# Mutating a minibinder against a bacterial DUF2760 protein

The target is a bacterial DUF2760 domain-containing protein, or possibly one domain of it.

Target sequence: MVQTLALLQKKGRLIDFLREDLSGYDDSQIGRAVRDIHKECRAALDSHISIEPVMKEAEGEQVTISAGFDPSAIRLTGTVIGAPPFKGIIRHSGWRITRTSMPPLPKSQDPGIVEPAEVEVQ

Starting minibinder sequence: MENLREFLRGDMRNLRRAMRQLRRGDVDFRDLYRKLRSMRRFLRTLFEMAMDNAGPEEAGEVRELRRMYRRSRRRHKRVIRVARRKLRESEAAS

Co-folded model of the target and the binder:
């Protein structure tokens, strides 16, 4: 968790953005800022994490869920009665991480530090 | 770089508007002061992100944007100083 937040903050300033009061800007300025933050966050994730849909089938298609499915990967909703197999419609394909290349945290580092404070010495 | 350039242009418009409001006194000085400081902080955030992520082939754009940013920072400093003074004067009169 910390490494992912650190990456997004370092490359896209995500935490700074999420904690800032934006009420002084009009929508067009916010749109400009968001496009850059989105671009850098996406690039940072793409370079370190591969994310793919859990379900190969397209959203809106019918699927049959067999007995033994992983309930942490597939969440059933609606009228779930009886036992597998269940026939349903994919409402969201899900997301699965298939590869990561994040460097590990040093053992001596405080695991709660997302970004060090910057102090300019005078 | 084009998004940051347009953001900076908008920021300069905001600062001109803020100065007019301060001169007229038709604004909540505390609210405007708070907003101006937030805007200065966010501008630094966006600028530093762009500089950290810029490649060497963007050197010319970096120089241009750095000049624009420095001008905006100087104007932020002046407008914030005026807003702080107006706020203190308003609170002393009440």
């Amino acid at each position: 968790m910390v490494q992912t937040l650190a990456l997004l903050q370092k490359k896209g300033r995500l935490i700074d953005f999420l904690r800032e009061d934006l009420s002084g800007y009009d929508d067009s300025q916010i749109g400009r800022a968001v496009r850059d933050i989105h671009k850098e966050c996406r690039a940072a994730l793409d370079s370190h994490i591969s994310i793919e849909p859990v379900m190969k089938e397209a959203e809106g298609e019918q699927v049959t869920i067999s007995a033994g499915f992983d309930p942490s990967a597939i969440r059933l909703t609606g009228t779930v009665i009886g036992a597998p197999p269940f026939k349903g419609i994919i409402r969201h394909s899900g997301w699965r991480i298939t590869r990561t290349s994040m460097p590990p945290l040093p053992k001596s580092q405080d695991p709660g530090i997302v970004e060090p404070a910057e102090v300019e010495v005078q | 770089m084009e998004n940051l350039r347009e953001f900076l242009r908008g920021d300069m418009r905001n600062l001109r508007r803020a100065m007019r409001q301060l001169r007229r006194g038709d604004v909540d000085f505390r609210d405007l002061y708070r907003k101006l400081r937030s805007m200065r902080r966010f501008l630094r955030t966006l600028f530093e992100m762009a500089m950290d992520n810029a490649g060497p082939e963007e050197a010319g754009e970096v120089r241009e944007l750095r000049r624009m940013y420095r001008r905006s920072r100087r104007r932020h400093k002046r407008v914030i100083r005026v807003a702080r003074r107006k706020l203190r004067e308003s609170e002393a009169a009440s």

Every structure and binding verdict here comes from computation, not from experiment.

Design 1. Mutating the binder's leucine 46 to tyrosine gives a better predicted binder. From the binder's second helix, the leucine rests against the target's Ala33 and Ile37. The tyrosine keeps Ala33 but trades Ile37 for Asp36, which it both touches and hydrogen-bonds. The likely advantage is a side chain that can cover a nonpolar spot while offering a hydroxyl to the acid next door. This design becomes the incumbent, the best so far and the base for further mutations.

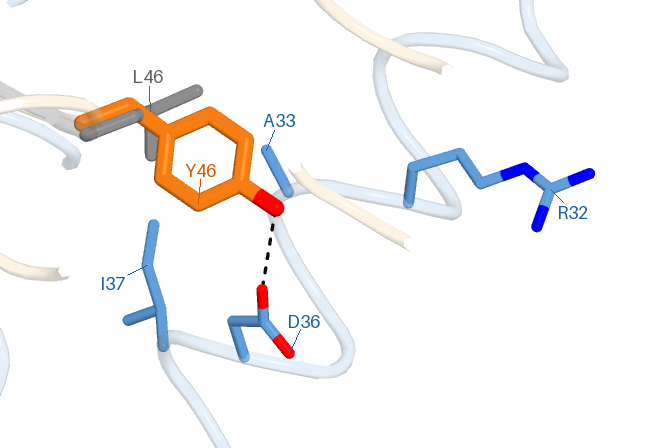
Leucine 46 to tyrosine, with the old side chain in gray, the new one in orange and the target's Arg32, Ala33, Asp36 and Ile37 in blue. In every panel, a dashed line is a polar contact in that particular model; the discussion ignores those that don't recur across predictions.

Design 2. Lysine 35 to tyrosine, phenylalanine 42 to leucine and arginine 44 to asparagine together rank far lower than the incumbent. The binder's Phe42 spans the target's Phe17, Glu20, Leu22, Tyr25 and Ala33, whereas leucine reaches only Phe17 and Tyr25. Tyr35 finds the target's Gly24 and Tyr25, and Asn44 gives up a marginal contact with its Glu118. Underfilling the largely hydrophobic patch is a plausible cause, though the mutations can't be separated.

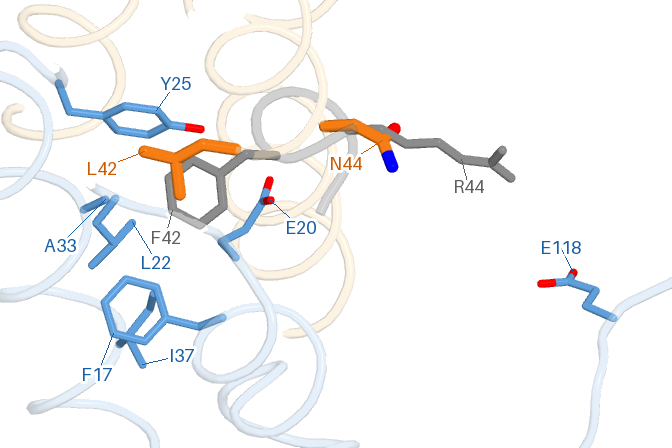
Phenylalanine 42 to leucine and arginine 44 to asparagine, with the target's Phe17, Glu20, Leu22, Tyr25, Ala33, Ile37 and Glu118.

Design 3. With leucine 4 to phenylalanine, glycine 10 to alanine and aspartate 52 to valine, the ranking is essentially unchanged. Phe4 stays peripheral, Ala10 meets the target's Gln29, and Val52 swaps a salt bridge to the target's Arg13 for contact with its Lys10. The binder's Glu48 also lets go of that arginine, while its Arg44 pairs with the target's Glu118. Gains and losses may cancel, and the incumbent stays.

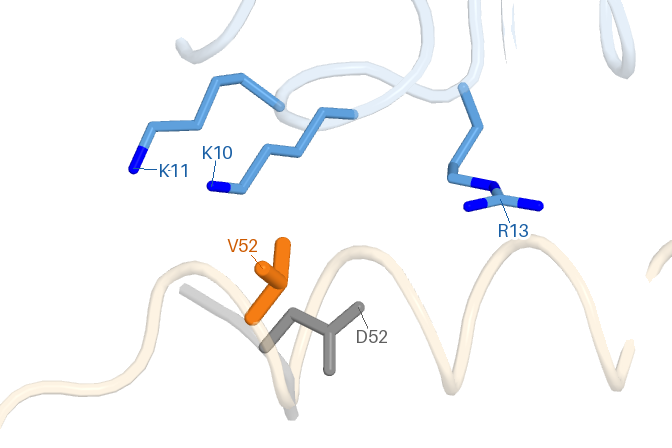
Aspartate 52 to valine, with the target's Lys10, Lys11 and Arg13.

Design 4. Serine 38 to histidine leaves predicted binding about level. The serine, in the second helix, hydrogen-bonds to Glu20 and the backbone of Asp21 in a target loop. Histidine keeps the bond to Glu20 and leans against Asp21, which also gains a salt bridge from the binder's Arg34. This acidic loop seems to accept either polar partner, so the mutation is not kept.

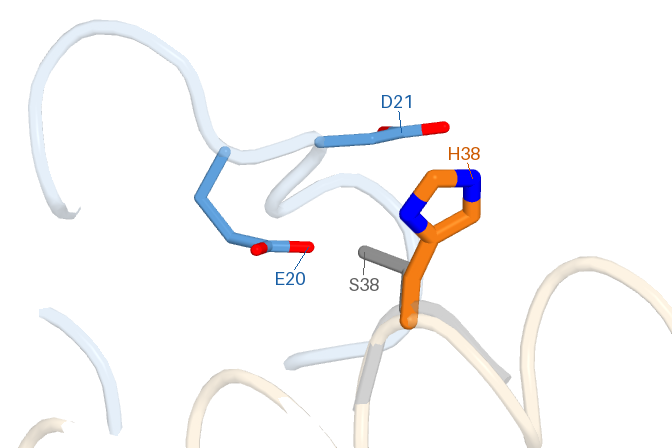
Serine 38 to histidine, beside the target's Glu20 and Asp21.

Design 5. Combining asparagine 3 to aspartate, arginine 44 to serine and methionine 49 to tyrosine makes the binder far less likely to bind, by the model. No reliable complex emerges, leaving only the old contacts to read. The binder's Asn3 hydrogen-bonds to the target's Arg32 and Asp36, and Arg44 is peripheral. Met49 nestles among the target's Gly12, Arg13, Asp36, Ile37 and Glu40, where a rigid ring may not fit as a flexible chain does.

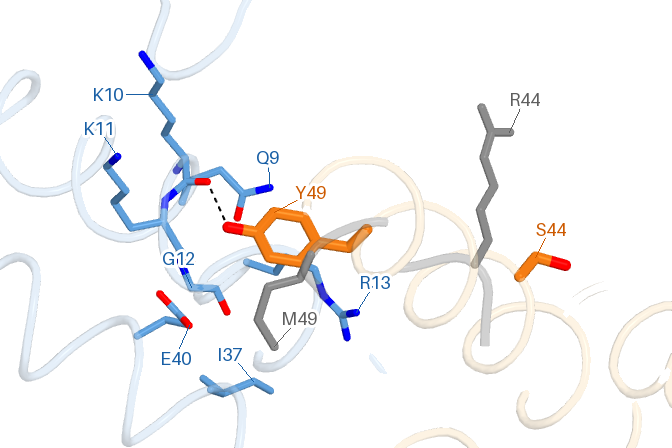
Methionine 49 to tyrosine and arginine 44 to serine, with the target's Gln9, Lys10, Lys11, Gly12, Arg13, Ile37 and Glu40.

Design 6. Asparagine 14 to histidine, serine 38 to glycine and methionine 49 to arginine bring a large predicted loss. Again the model cannot place the binder with confidence. The mutations remove the asparagine that bonds to the target's Gln29 and the serine that bonds to its acidic loop, and glycine tends to loosen a helix. Arginine may also suit the methionine's snug site poorly, despite the nearby acids. Any of these could contribute.

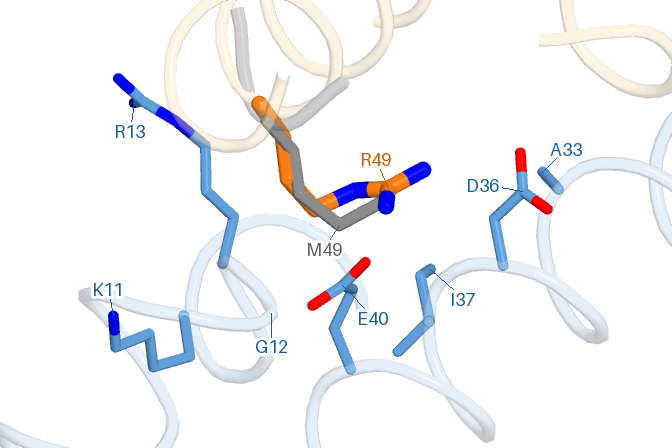
Methionine 49 to arginine, with the target's Lys11, Gly12, Arg13, Ala33, Asp36, Ile37 and Glu40.

Design 7. Serine 38 to alanine, paired with alanine 50 to methionine, ranks higher. Ala38 forfeits the serine's hydrogen bonds and only grazes the target's Glu20 and Asp21, but the binder's Arg34 forms a salt bridge with Asp21. Met50 reaches the target's Asp36 from a position that had no lasting contact. The added packing and alanine's liking for helices could both help, though neither mutation is tested alone. Both enter the new incumbent.

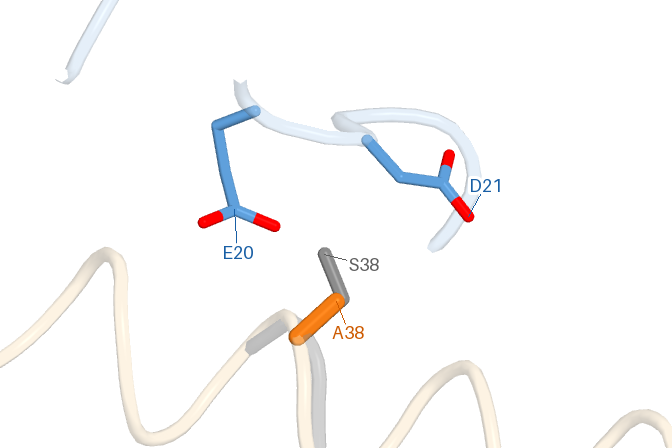
Serine 38 to alanine, beside the target's Glu20 and Asp21.

Design 8. Changing leucine 4 to isoleucine makes no appreciable difference to the ranking. Either side chain, near the start of the first helix, only brushes the target's Asp36. Reshaping a hydrophobic group so far out on the rim probably gives the target little to respond to, and the incumbent keeps its leucine.

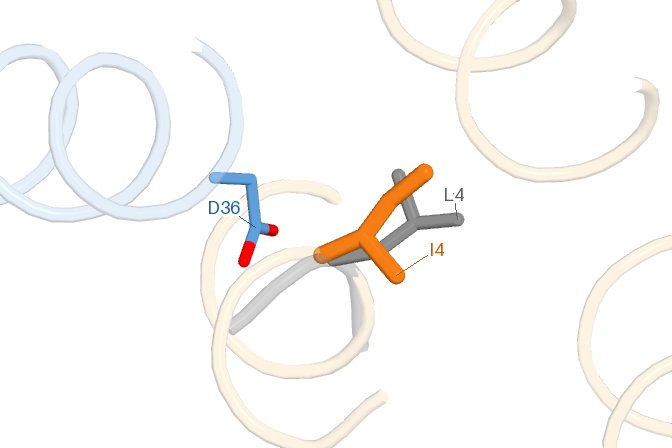
Leucine 4 to isoleucine, near the target's Asp36.

Design 9. Glutamate 48 to glutamine comes out about even with the incumbent. The glutamate forms a salt bridge with the target's Arg13, which the neutral amide hardly reaches. That bridge therefore looks dispensable, perhaps because the binder's Asp52 pairs with the same arginine. Glu48 remains.

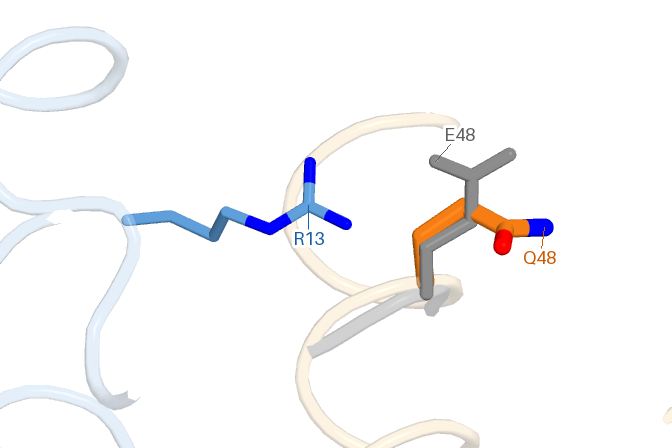
Glutamate 48 to glutamine, beside the target's Arg13.

Design 10. Tyrosine 46 to alanine plus aspartate 52 to lysine yields a much poorer predicted binder, with no dependable docked structure. Alanine cannot reproduce the tyrosine's coverage of the target's Ala33 and Asp36, or its hydrogen bond. Lysine puts a positive charge where an acid paired with the target's Arg13. Design 3 tolerated a neutral valine there, so the lost tyrosine or the reversed charge is a likelier culprit than the missing bridge.

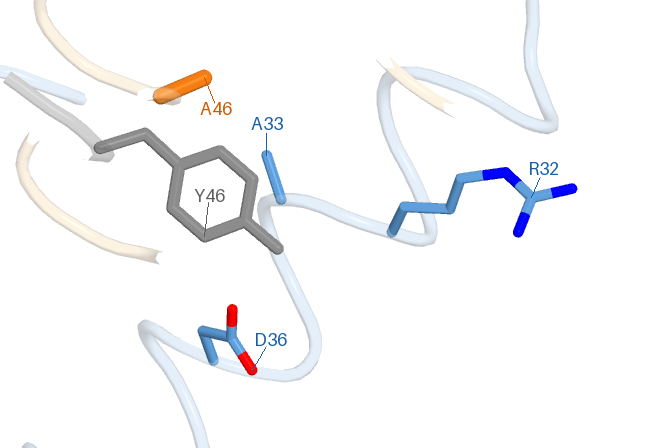
Tyrosine 46 to alanine, with the target's Arg32, Ala33 and Asp36.

Design 11. On its own, asparagine 3 to aspartate is neither a predicted gain nor a loss. The asparagine lies against the target's Arg32 and hydrogen-bonds to it. Aspartate makes salt bridges with both Arg32 and Arg35 but sits close to the target's Asp36, so repulsion may offset attraction. The incumbent stands, and suspicion for design 5 shifts toward its other mutations.

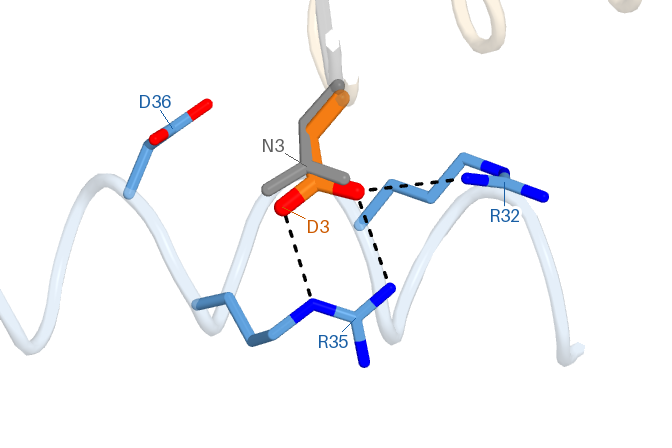
Asparagine 3 to aspartate, with the target's Arg32, Arg35 and Asp36.

Design 12. The design carrying asparagine 3 to leucine and alanine 38 to valine ranks far lower. Leu3 lies across the target's Arg32, Arg35 and Asp36 without the asparagine's hydrogen bond, and Val38 presses against its Glu20 and Asp21. Both add contact, but by laying greasy groups over charges that prefer water or polar partners, which may explain the drop. Size alone is a weak explanation at position 38, since histidine was tolerated.

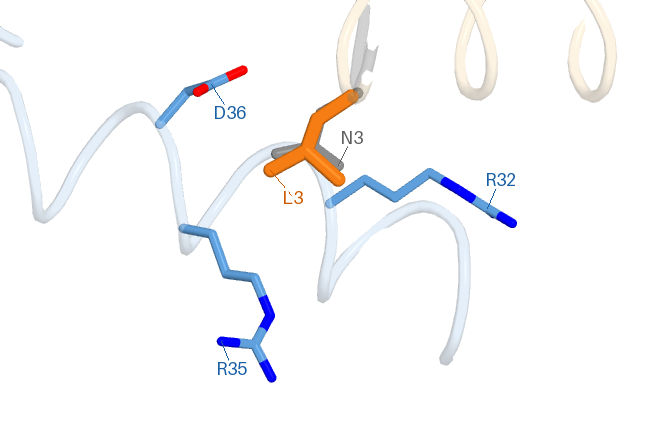
Asparagine 3 to leucine, with the target's Arg32, Arg35 and Asp36.

Design 13. Alanine 38 to serine, tyrosine 46 to leucine and histidine 76 to phenylalanine add up to a predicted loss. Ser38 regains its hydrogen bond to the target's Glu20, but Leu46 returns to Ala33 and Ile37 and has no bond to Asp36. The binder's Met50 also slips off that aspartate. Position 76, in the third helix, stays clear of the target. The result agrees with design 1's preference for tyrosine, without isolating it.

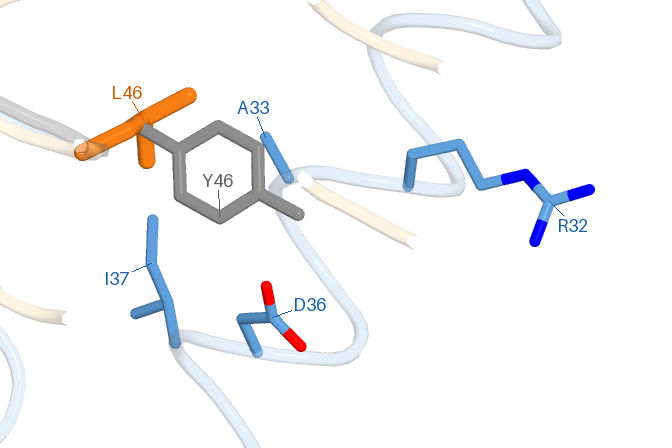
Tyrosine 46 to leucine, with the target's Arg32, Ala33, Asp36 and Ile37.

Design 14. With leucine 4 to proline, threonine 45 to asparagine and histidine 76 to phenylalanine, the binder is more likely to bind, by the model. Pro4 remains marginal and Phe76 remains off the interface. Asn45 keeps the threonine's contact with the target's Asp16 but drops Arg13. Elsewhere, the binder's Asp11 bonds to the target's Gln29 and Phe42 extends to its Ile30, although the binder's Arg44 nears the like-charged target Arg13. These contacts don't clearly explain the gain. All three mutations join the incumbent.

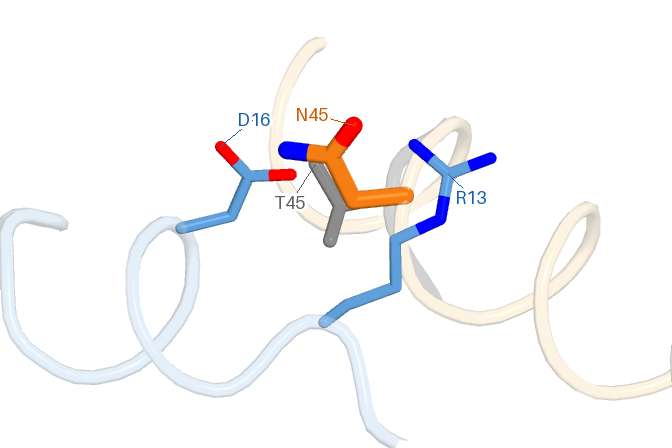
Threonine 45 to asparagine, with the target's Arg13 and Asp16.

Design 15. A large predicted loss follows tyrosine 46 to leucine and glutamate 48 to valine. Leu46 holds only the target's Ala33, and Val48 loses the salt bridge to its Arg13. The binder's Asn3 also releases the target's Arg32 and Asp36. Because design 9 gave up the same bridge harmlessly, the missing tyrosine is the stronger suspect, though valine's poor fit in helices could add to the cost.

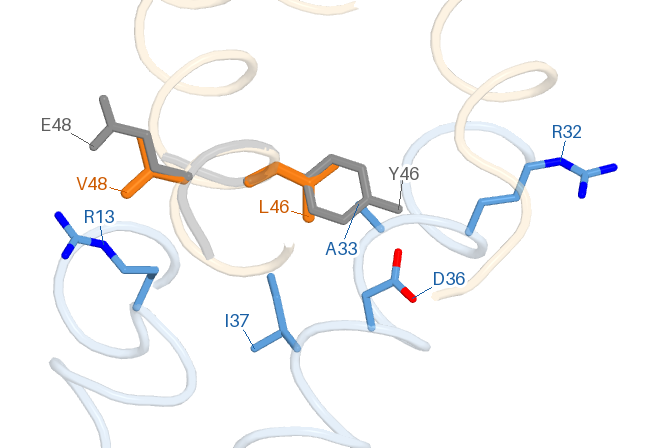
Tyrosine 46 to leucine and glutamate 48 to valine, with the target's Arg13, Arg32, Ala33, Asp36 and Ile37.

Design 16. Phenylalanine 7 to tryptophan and phenylalanine 42 to leucine make a far poorer predicted binder. In the first helix, Trp7 preserves the phenylalanine's contacts with the target's Tyr25, Gln29 and Ala33. Leu42 retains just the target's Glu20 and Tyr25, abandoning Phe17, Leu22, Ile30 and Ala33. As in design 2, the smaller side chain seems unable to fill this patch, although the tryptophan's bulk may also matter.

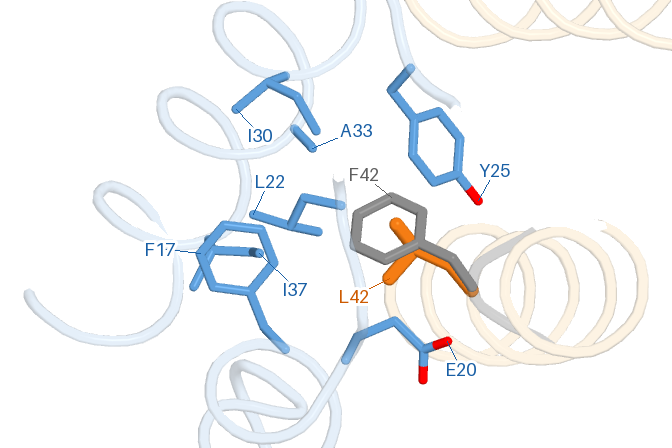
Phenylalanine 42 to leucine, with the target's Phe17, Glu20, Leu22, Tyr25, Ile30, Ala33 and Ile37.

Design 17. After lysine 35 to glutamine, alanine 38 to leucine and methionine 49 to phenylalanine, the ranking falls steeply. The model finds no convincing binding arrangement. The binder's Lys35 only skims the target's Ser23 and Gly24, so the other sites look more important. Leucine would bring a greasy group to the target's acidic loop, and phenylalanine would put another rigid ring where Met49 threads between the target's Gly12 and Ile37.

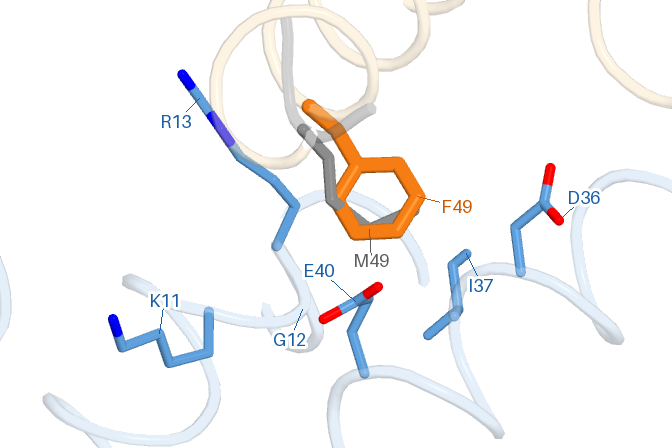
Methionine 49 to phenylalanine, with the target's Lys11, Gly12, Arg13, Asp36, Ile37 and Glu40.

Design 18. Phenylalanine 7 to leucine, asparagine 14 to glutamate and glutamate 48 to threonine leave the design much less likely to bind, by the model. Leu7 still touches the target's Tyr25 and Gln29 but loses Ala33 and the backbone hydrogen bond with Gln29. Glu14 drops the asparagine's bond to that same glutamine. Thr48 hardly reaches the target's Arg13, and the binder's Asp52 loses its bridge there too. A loosened first helix may be responsible, since design 3 tolerated losing both bridges.

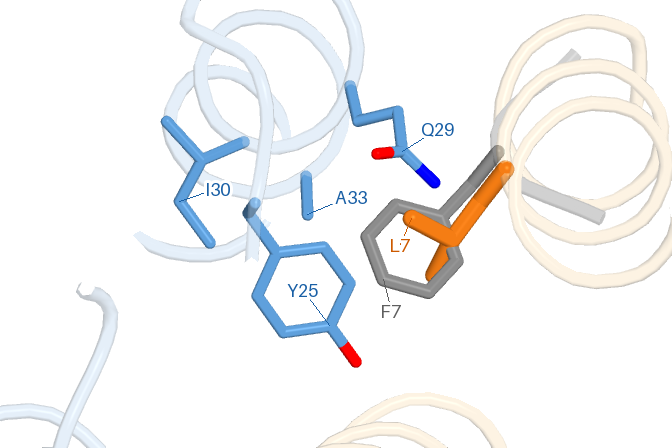
Phenylalanine 7 to leucine, with the target's Tyr25, Gln29, Ile30 and Ala33.

Design 19. Asparagine 14 to tyrosine, phenylalanine 42 to isoleucine and asparagine 53 to aspartate rank far below the incumbent. No trustworthy complex is predicted. The binder loses both the asparagine that bonds to the target's Gln29 and the ring that covers the patch around its Phe17. Asn53 hydrogen-bonds to the target's Glu40 and Lys11 backbone, whereas aspartate lacks the amide donor and could repel Glu40. Each mutation is a plausible contributor.

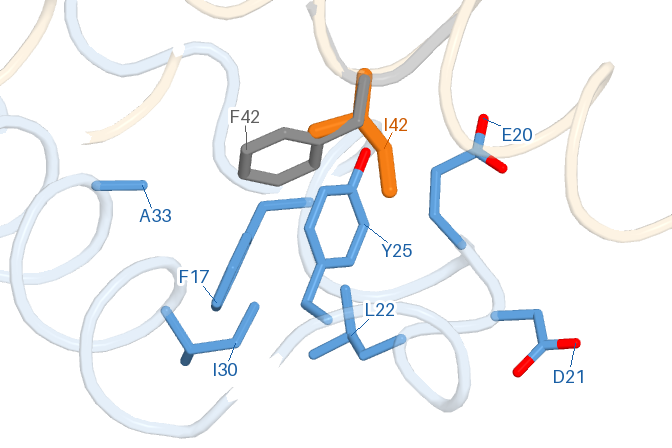
Phenylalanine 42 to isoleucine, with the target's Phe17, Glu20, Asp21, Leu22, Tyr25, Ile30 and Ala33.

The best design overall is design 14, which ranks far higher than the start and has a confidently predicted interface. It carries leucine 4 to proline, serine 38 to alanine, threonine 45 to asparagine, leucine 46 to tyrosine, alanine 50 to methionine and histidine 76 to phenylalanine.

Final sequence: MENPREFLRGDMRNLRRAMRQLRRGDVDFRDLYRKLRAMRRFLRNYFEMMMDNAGPEEAGEVRELRRMYRRSRRRFKRVIRVARRKLRESEAAS

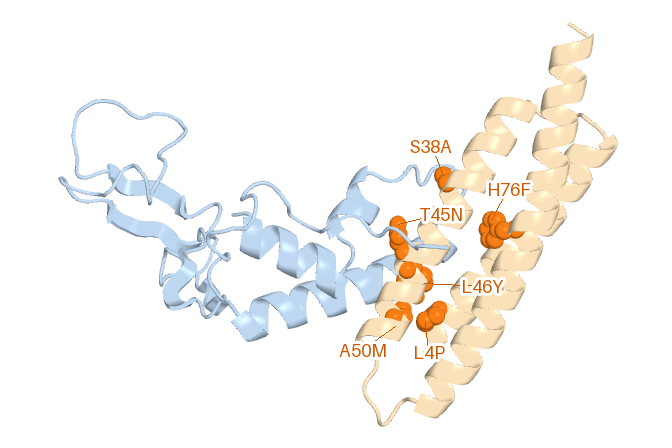
The whole final complex, with the target in pale blue, the binder in pale orange and the side chains that differ from the start as orange spheres.

Against this target, the predictions favor a core on the binder's second helix. It has phenylalanine at 42 to cover the patch around the target's Phe17, Leu22 and Tyr25, tyrosine at 46 to touch Ala33 and bond to Asp36, and flexible methionine at 49 beside Gly12 and Ile37. Only the tyrosine's benefit is isolated. The other two are inferred from large predicted losses whenever they were replaced, always alongside other mutations.

Around that core, the favored design places the binder's Phe7 against the target's Tyr25 and Ala33, and Met50 against its Asp36. Polar side chains meet polar partners, with Asn3 at the target's Arg32, Asn14 at Gln29 and Asn53 at Glu40. Binder position 38 accepts alanine, serine or histidine, position 4 is permissive, and the salt bridges to the target's Arg13 appear optional.

The predictions argue against smaller aliphatic side chains at binder positions 42 and 46, and against rings or arginine at 49. More tentatively, they disfavor replacing Phe7 or Asn14, or putting branched hydrophobic groups at 3 and 38, where the target presents charges.